# A Minibinder for the UPF0434 Protein KS4_02200

An isoleucine on a short helix offered a hydrophobic foothold on our target, the UPF0434 protein KS4_02200 from Planctomycetota. Facing it was a 90-residue minibinder. Every structure and outcome here was computed, and none was checked by experiment.

The target: MKKTLDPKFLDILVCPITRSKLTMENNHLISQAGGLKYPIRDGIPILLAEQAVMPAEYKSLDDFKAKNNSIIPKII

The starting binder: SDDEEVSDDEIRRMFEEIVENGMKEKREKYGKDDEKVRKKLDKLKSLLRELASDFVEYLIDNKLKFKGKVSRHKRSFANIVDTAPALVLQ

Predicted complex (target, then binder):
């Protein structure tokens, strides 16, 4: 049977780009800041910047970053 | 190469090392002088060990034991270990 992501892990996951909290919808995680979507595969969250799906108004991750600088953390 | 298989035991070791090394660093950085912080990080470490086991099980059960696939999922999990402490300690 296909495994789903246990909700207890949502509290320890953040968007790798905005560092904001994530919500879970339709086999995806969605960042609360910026609306970036990440796949969930058989219960495994794929939280990589290159796997982020942008809202349609953005041409690329670089375009998203340029237009949304205020929600991208400067501190590592 | 990316198509070379990784043994089950090596996969388990890789993910265990990500948790142990990452959380040791964070415990020293944030938990040096605060036992309440150290206790929160120890609890987080336990959750991360559980999640690591889930990644390992996923890779083994779905026959995704090739270096390229393993490396991608290692990177995804390593990002989680790196960022979770700041969120838990807010």
């Amino acid at each position: 049977m296909k495994k789903t992501l246990d909700p207890k892990f949502l509290d320890i996951l953040v968007c790798p780009i905005t560092r904001s909290k994530l919500t879970m919808e339709n086999n995806h995680l969605i960042s609360q800041a910026g609306g970036l979507k990440y796949p969930i595969r058989d219960g495994i969250p794929i939280l990589l910047a290159e796997q982020a799906v942008m809202p349609a108004e953005y041409k690329s991750l670089d375009d998203f970053k340029a237009k949304n600088n205020s929600i991208i953390p400067k501190i590592i | 190469s990316d198509d070379e298989e990784v043994s089950d035991d090596e996969i388990r070791r890789m993910f265990e090392e990500i948790v142990e090394n990452g959380m040791k660093e964070k415990r020293e950085k944030y938990g040096k002088d605060d036992e309440k912080v150290r206790k929160k990080l120890d609890k987080l470490k336990s959750l991360l060990r559980e999640l690591a086991s889930d990644f390992v099980e996923y890779l083994i059960d779905n026959k995704l034991k090739f270096k390229g696939k393993v490396s991608r999922h290692k990177r995804s999990f390593a990002n989680i270990v790196d960022t979770a402490p700041a969120l838990v300690l807010q």

That isoleucine, Ile12, met the binder's second and third helices. Helix 2 also lay across target Lys8, Phe9 and the loop around Ile44, while helix 3 reached Val14, Arg19 and Leu47. Each mutant was compared with the parent sequence, meaning the best design up to that point.

## The Val14 patch and the target's helix

We began with binder Asp54 to Asn and Thr83 to Leu, and the predicted verdict was beneficial. On helix 2, Asn54 gave up a salt bridge to target Lys3. On helix 3, Leu83 kept threonine's contacts with target Val14 and Arg19 and added Pro16. A longer, nonpolar side chain plausibly suited that patch, though neither mutation was tested alone. Both were carried forward.

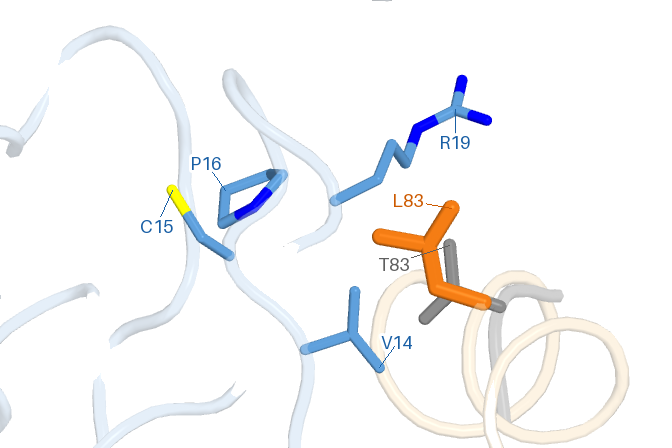
Thr83 to Leu, with the old side chain gray, the new one orange, and target Val14, Cys15, Pro16 and Arg19 blue. Throughout, dashed lines are the polar contacts of just the one model drawn; the text counts only contacts that most of the models share.

On the next prediction, Glu50 to Asp with Leu59 to Ala made binding no different, so the parent sequence stayed. The shorter acid on helix 2 still paired with target Lys8. Ala59 let go of target Ile44, suggesting that this contact was dispensable.

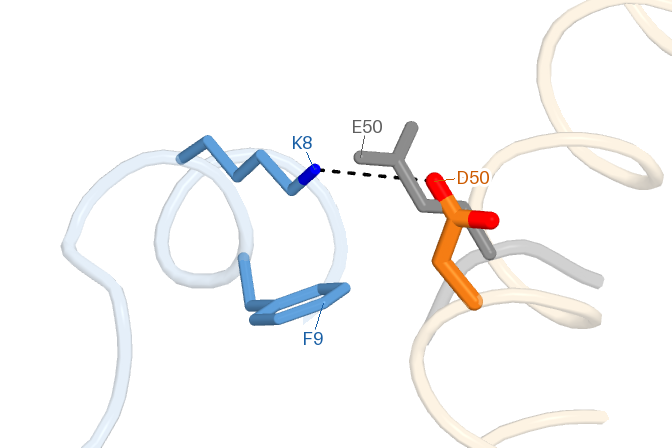
Binder Glu50 to Asp, beside target Lys8 and Phe9.

## Along the binder's third helix

Our model estimated that Ala84 to Tyr with Val88 to Phe greatly diminished binding. Both original residues had only grazed target Ile12. Tyr84 now pressed against it, Phe88 found no lasting partner, and binder Leu47 lost target Lys8 and Phe9. Perhaps the added bulk disturbed how helix 2 sat.

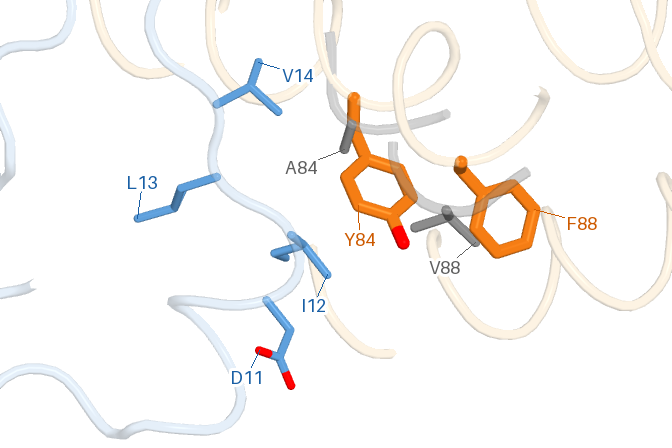
Ala84 to Tyr and Val88 to Phe, near target Asp11, Ile12, Leu13 and Val14.

The binder with His73 to Met and Ser76 to Trp was predicted to underperform the parent sequence. Ser76 had hydrogen-bonded to the backbone of target Pro45 and Leu47. Tryptophan lay against neighboring hydrophobic residues but lost those bonds, probably a poor trade. Position 73 also loosened from target Ile44, and binder Arg75 lost its salt bridge to target Glu50.

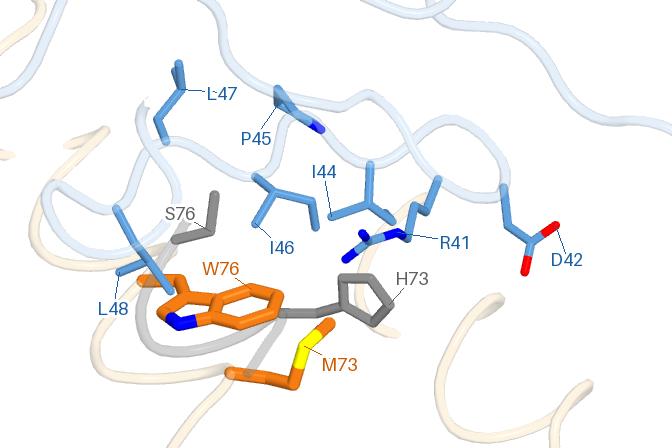
Ser76 to Trp and His73 to Met, against the target stretch from Ile44 to Leu48.

## Around target Ile12, Pro16 and Ile44

When binder Leu47 to Met and Leu59 to Met were introduced, the modelled complex was about as tight, and neither was kept. Met47 retained target Lys8 and Ile12, though not Phe9, and Met59 retained Ile44. One flexible hydrophobic chain apparently stood in for another.

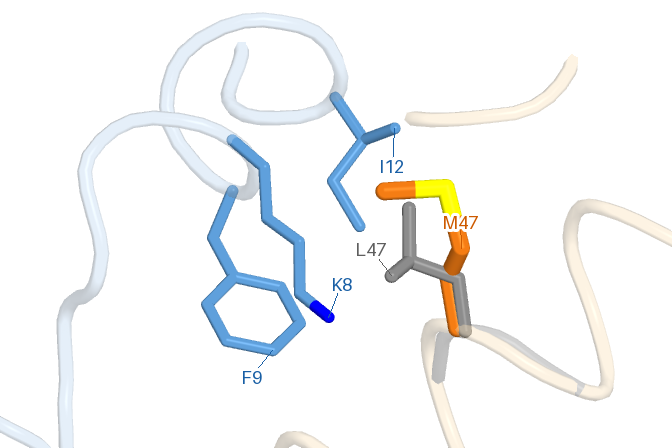
Binder Leu47 to Met, with target Lys8, Phe9 and Ile12.

In predicted binding, the mutant with Leu44 to Ile and Leu83 to Trp was impaired. Position 44, on helix 2, still touched target Ile12, but Trp83 missed Pro16. The broad ring may have fitted that patch less closely than leucine.

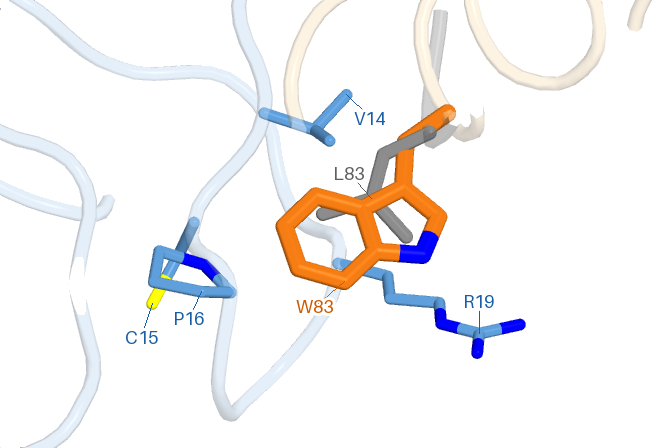
Leu83 to Trp, with target Val14, Pro16 and Arg19.

For Leu64 to Lys with Leu83 to Ala, the computed verdict was detrimental. Alanine, presumably too short, lost target Val14 and Pro16 and kept only Arg19. In a binder loop, Lys64 lost leucine's contact with target Asp42 and formed no salt bridge, despite its complementary charge.

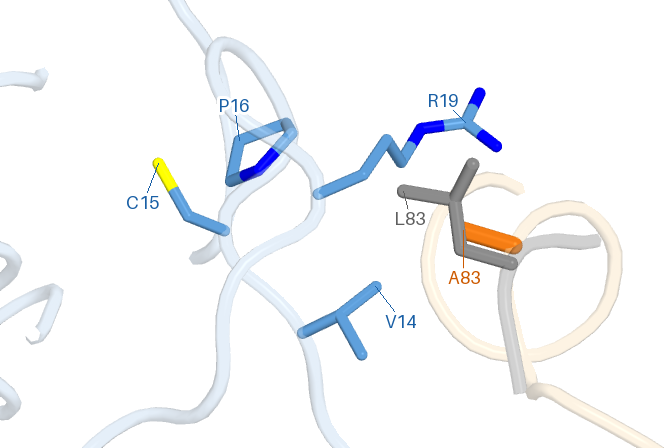
Leu83 to Ala, with target Val14, Pro16 and Arg19.

## The target's Asp42 loop

Leu59 to Ile with Leu64 to Met would, on our prediction, leave binding much the same. These positions lost target Ile44 and Asp42 respectively, again suggesting peripheral contacts. Elsewhere, binder Pro85 gained target Val14 as Leu87 released it. The parent sequence remained.

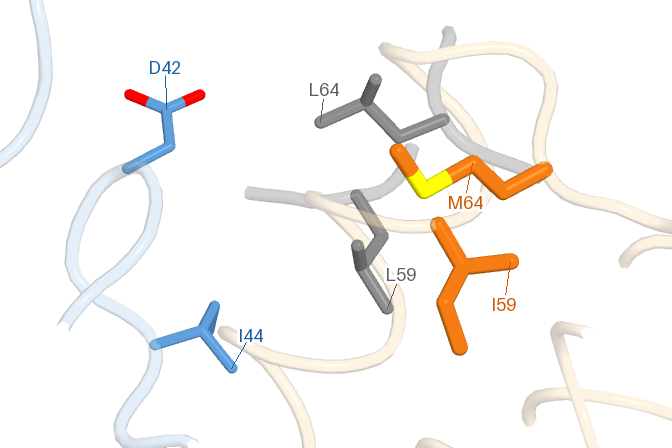
Leu59 to Ile and Leu64 to Met, near target Asp42 and Ile44.

The model estimated that Gly31 to Ala with His73 to Tyr did not appreciably change binding. Loop position 31 had no stable target contact either way. Tyr73 kept target Ile44 and added Ile46, but the extra contact brought no evident benefit, and neither mutation was retained.

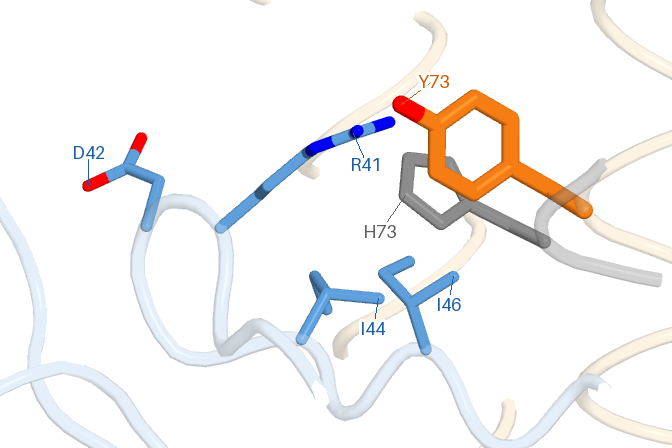
His73 to Tyr, with target Arg41, Asp42, Ile44 and Ile46.

The binder with Asn62 to Lys and Lys69 to Pro was expected to outbind the parent sequence. Asn62, on helix 2, had made no lasting contact, whereas lysine lay against target Asp42 and formed a salt bridge. Pro69 surrendered helix 3's bridge to that same aspartate. The charge may have been better placed at 62, although proline could also have helped by stiffening the backbone. This mutant became the parent sequence.

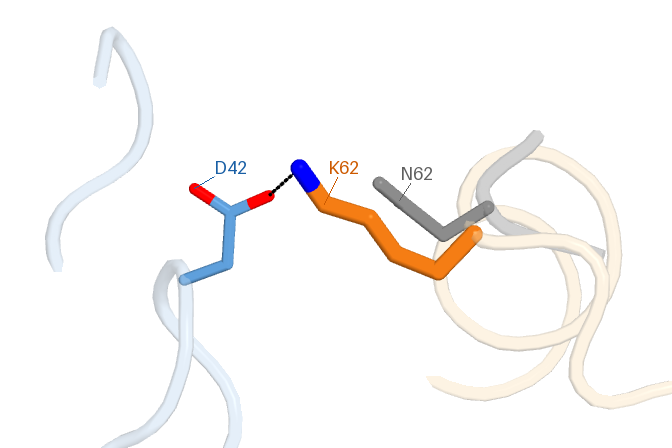
Asn62 to Lys beside target Asp42, with the old binder laid onto the new pose.

## The hydrophobic face of helix 2

With binder Leu44 to Met and Leu47 to Tyr introduced, the predicted complex was weaker. Both positions still touched target Ile12, but Tyr47 no longer reached Lys8. A rigid ring may have followed the target's helix less well than leucine.

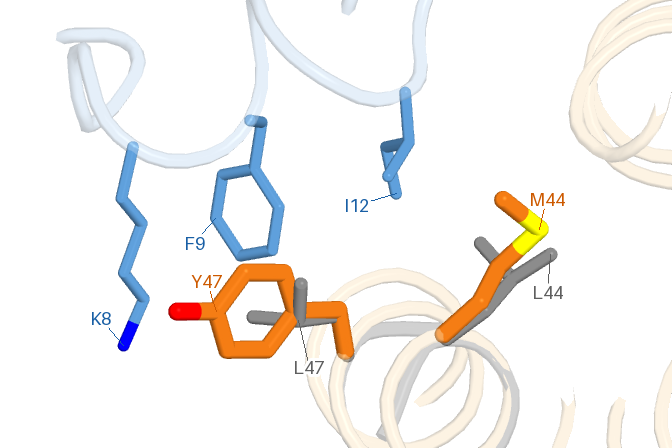
Binder Leu47 to Tyr and Leu44 to Met, facing target Lys8, Phe9 and Ile12.

As for computed binding, the mutant with Leu51 to Phe and Asp61 to Ala was severely impaired. Asp61 had merely brushed target Lys3, and alanine lost that touch. Leu51 had rested on target Phe9; phenylalanine also reached Leu13 and Pro45, and the binder shifted. Its Phe55 left target Pro45, and its Arg75 lost the bridge to target Glu50. The larger ring probably gained contacts at the expense of the overall fit.

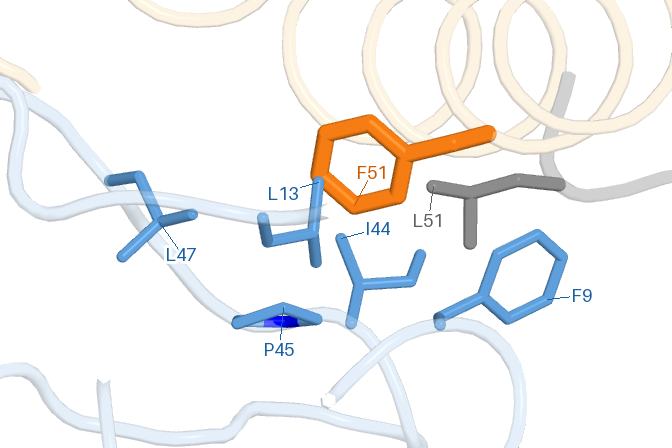
Leu51 to Phe, among target Phe9, Leu13 and Pro45.

## Across both binding helices

Phe55 to Leu with Leu83 to Phe drew an unfavorable prediction. Phe55 had covered target Ile44 and Pro45, while the smaller leucine only skimmed Ile44. Phe83 missed target Pro16, and binder Ser76 lost its hydrogen bond to Pro45. Either mutation could have been responsible.

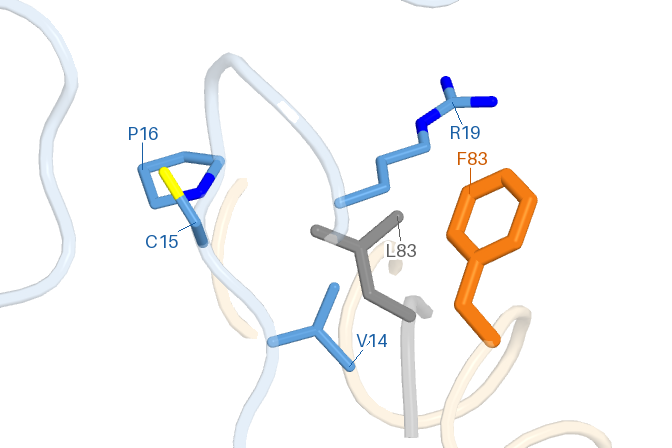
Leu83 to Phe, with target Val14, Pro16 and Arg19.

By our prediction, Leu51 to Pro with Lys62 to Phe would make binding far weaker. The binder could not be placed reliably, so its new contacts were unknown. Proline likely disrupted helix 2 where it had met target Phe9, and phenylalanine could not supply the charge that had paired with Asp42.

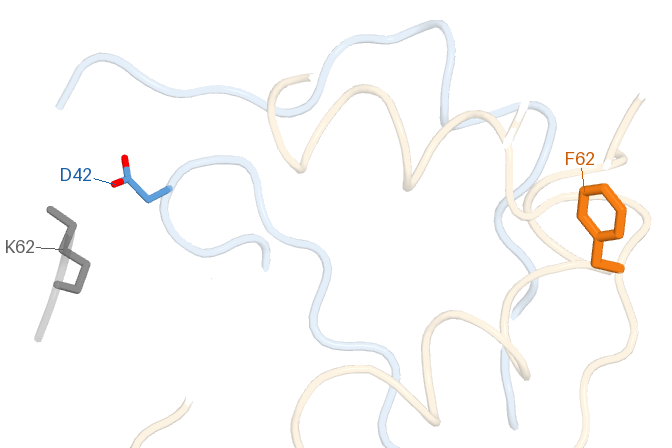
Lys62 to Phe near target Asp42, with the mutant laid onto the parent's pose.

Our model estimated that Asp61 to Pro with Leu83 to Phe reduced binding. This time Phe83 kept target Val14, Pro16 and Arg19, and position 61 lost only a faint touch on Lys3, so the contacts explained little. Proline may have strained helix 2, or the ring may have fitted less snugly.

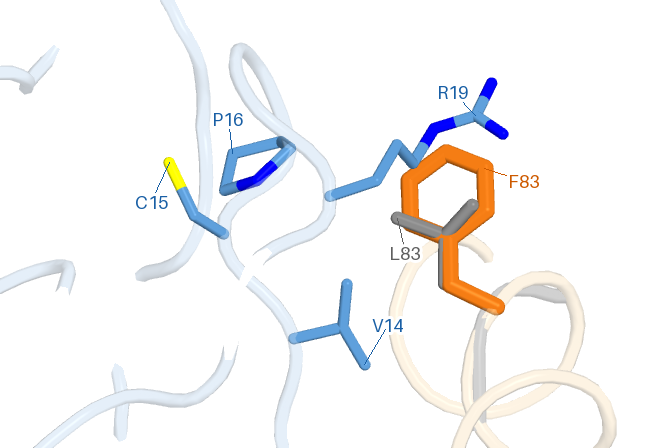
Leu83 to Phe, beside target Val14, Cys15, Pro16 and Arg19.

The binder with Leu47 to Phe and Leu83 to Val was predicted to fall far below the parent sequence. Phe47 kept target Lys8 but lost Ile12, as did neighboring binder Leu48. Val83 reached only target Val14, and binder Asn79 lost a hydrogen bond to the target backbone. Both helices appeared to have lost part of their grip.

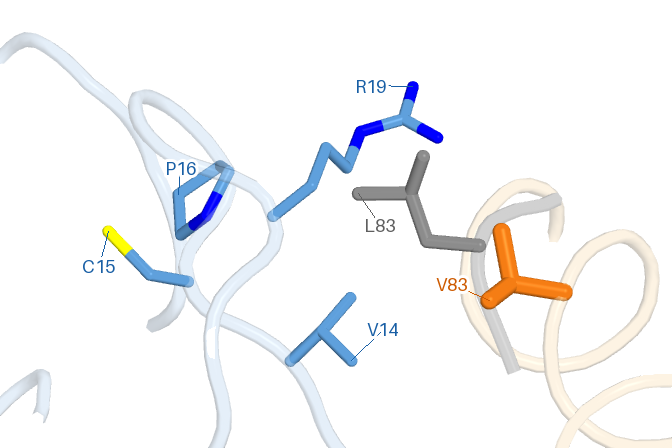
Leu83 to Val, with target Val14, Pro16 and Arg19.

## The whole interface

The best design carried Asp54 to Asn, Thr83 to Leu, Asn62 to Lys and Lys69 to Pro. It was predicted to bind far better than the starting binder, with a confidently modelled interface.

Its sequence: SDDEEVSDDEIRRMFEEIVENGMKEKREKYGKDDEKVRKKLDKLKSLLRELASNFVEYLIDKKLKFKGPVSRHKRSFANIVDLAPALVLQ

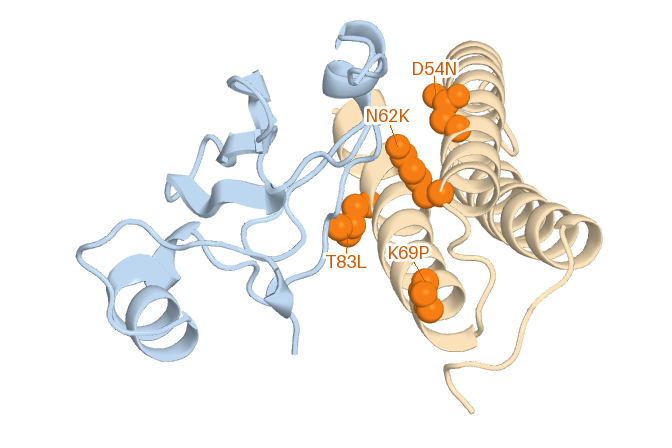
The final complex, with the target pale blue, the binder pale orange, and side chains that differ from the start as orange spheres.

So what did this target want? Mutations came in pairs, so lessons about single positions remained inferences. The predictions favored leucines at binder positions 44, 47, 48 and 87 around target Ile12, with a small alanine at 84. They favored Leu51 on target Phe9, aromatic Phe55 over target Ile44 and Pro45, and a medium-sized Leu83 spanning target Val14, Pro16 and Arg19.

The preferred polar contacts were hydrogen bonds from binder Ser76 and Asn79 to the target backbone, and positive charges at 62 and 75 opposite target Asp42 and Glu50. Binder position 59 tolerated several side chains. The predictions disfavored mutants with aromatic rings at binder positions 47, 51, 76 or 84, smaller or bulkier replacements for Leu83, or proline within helix 2.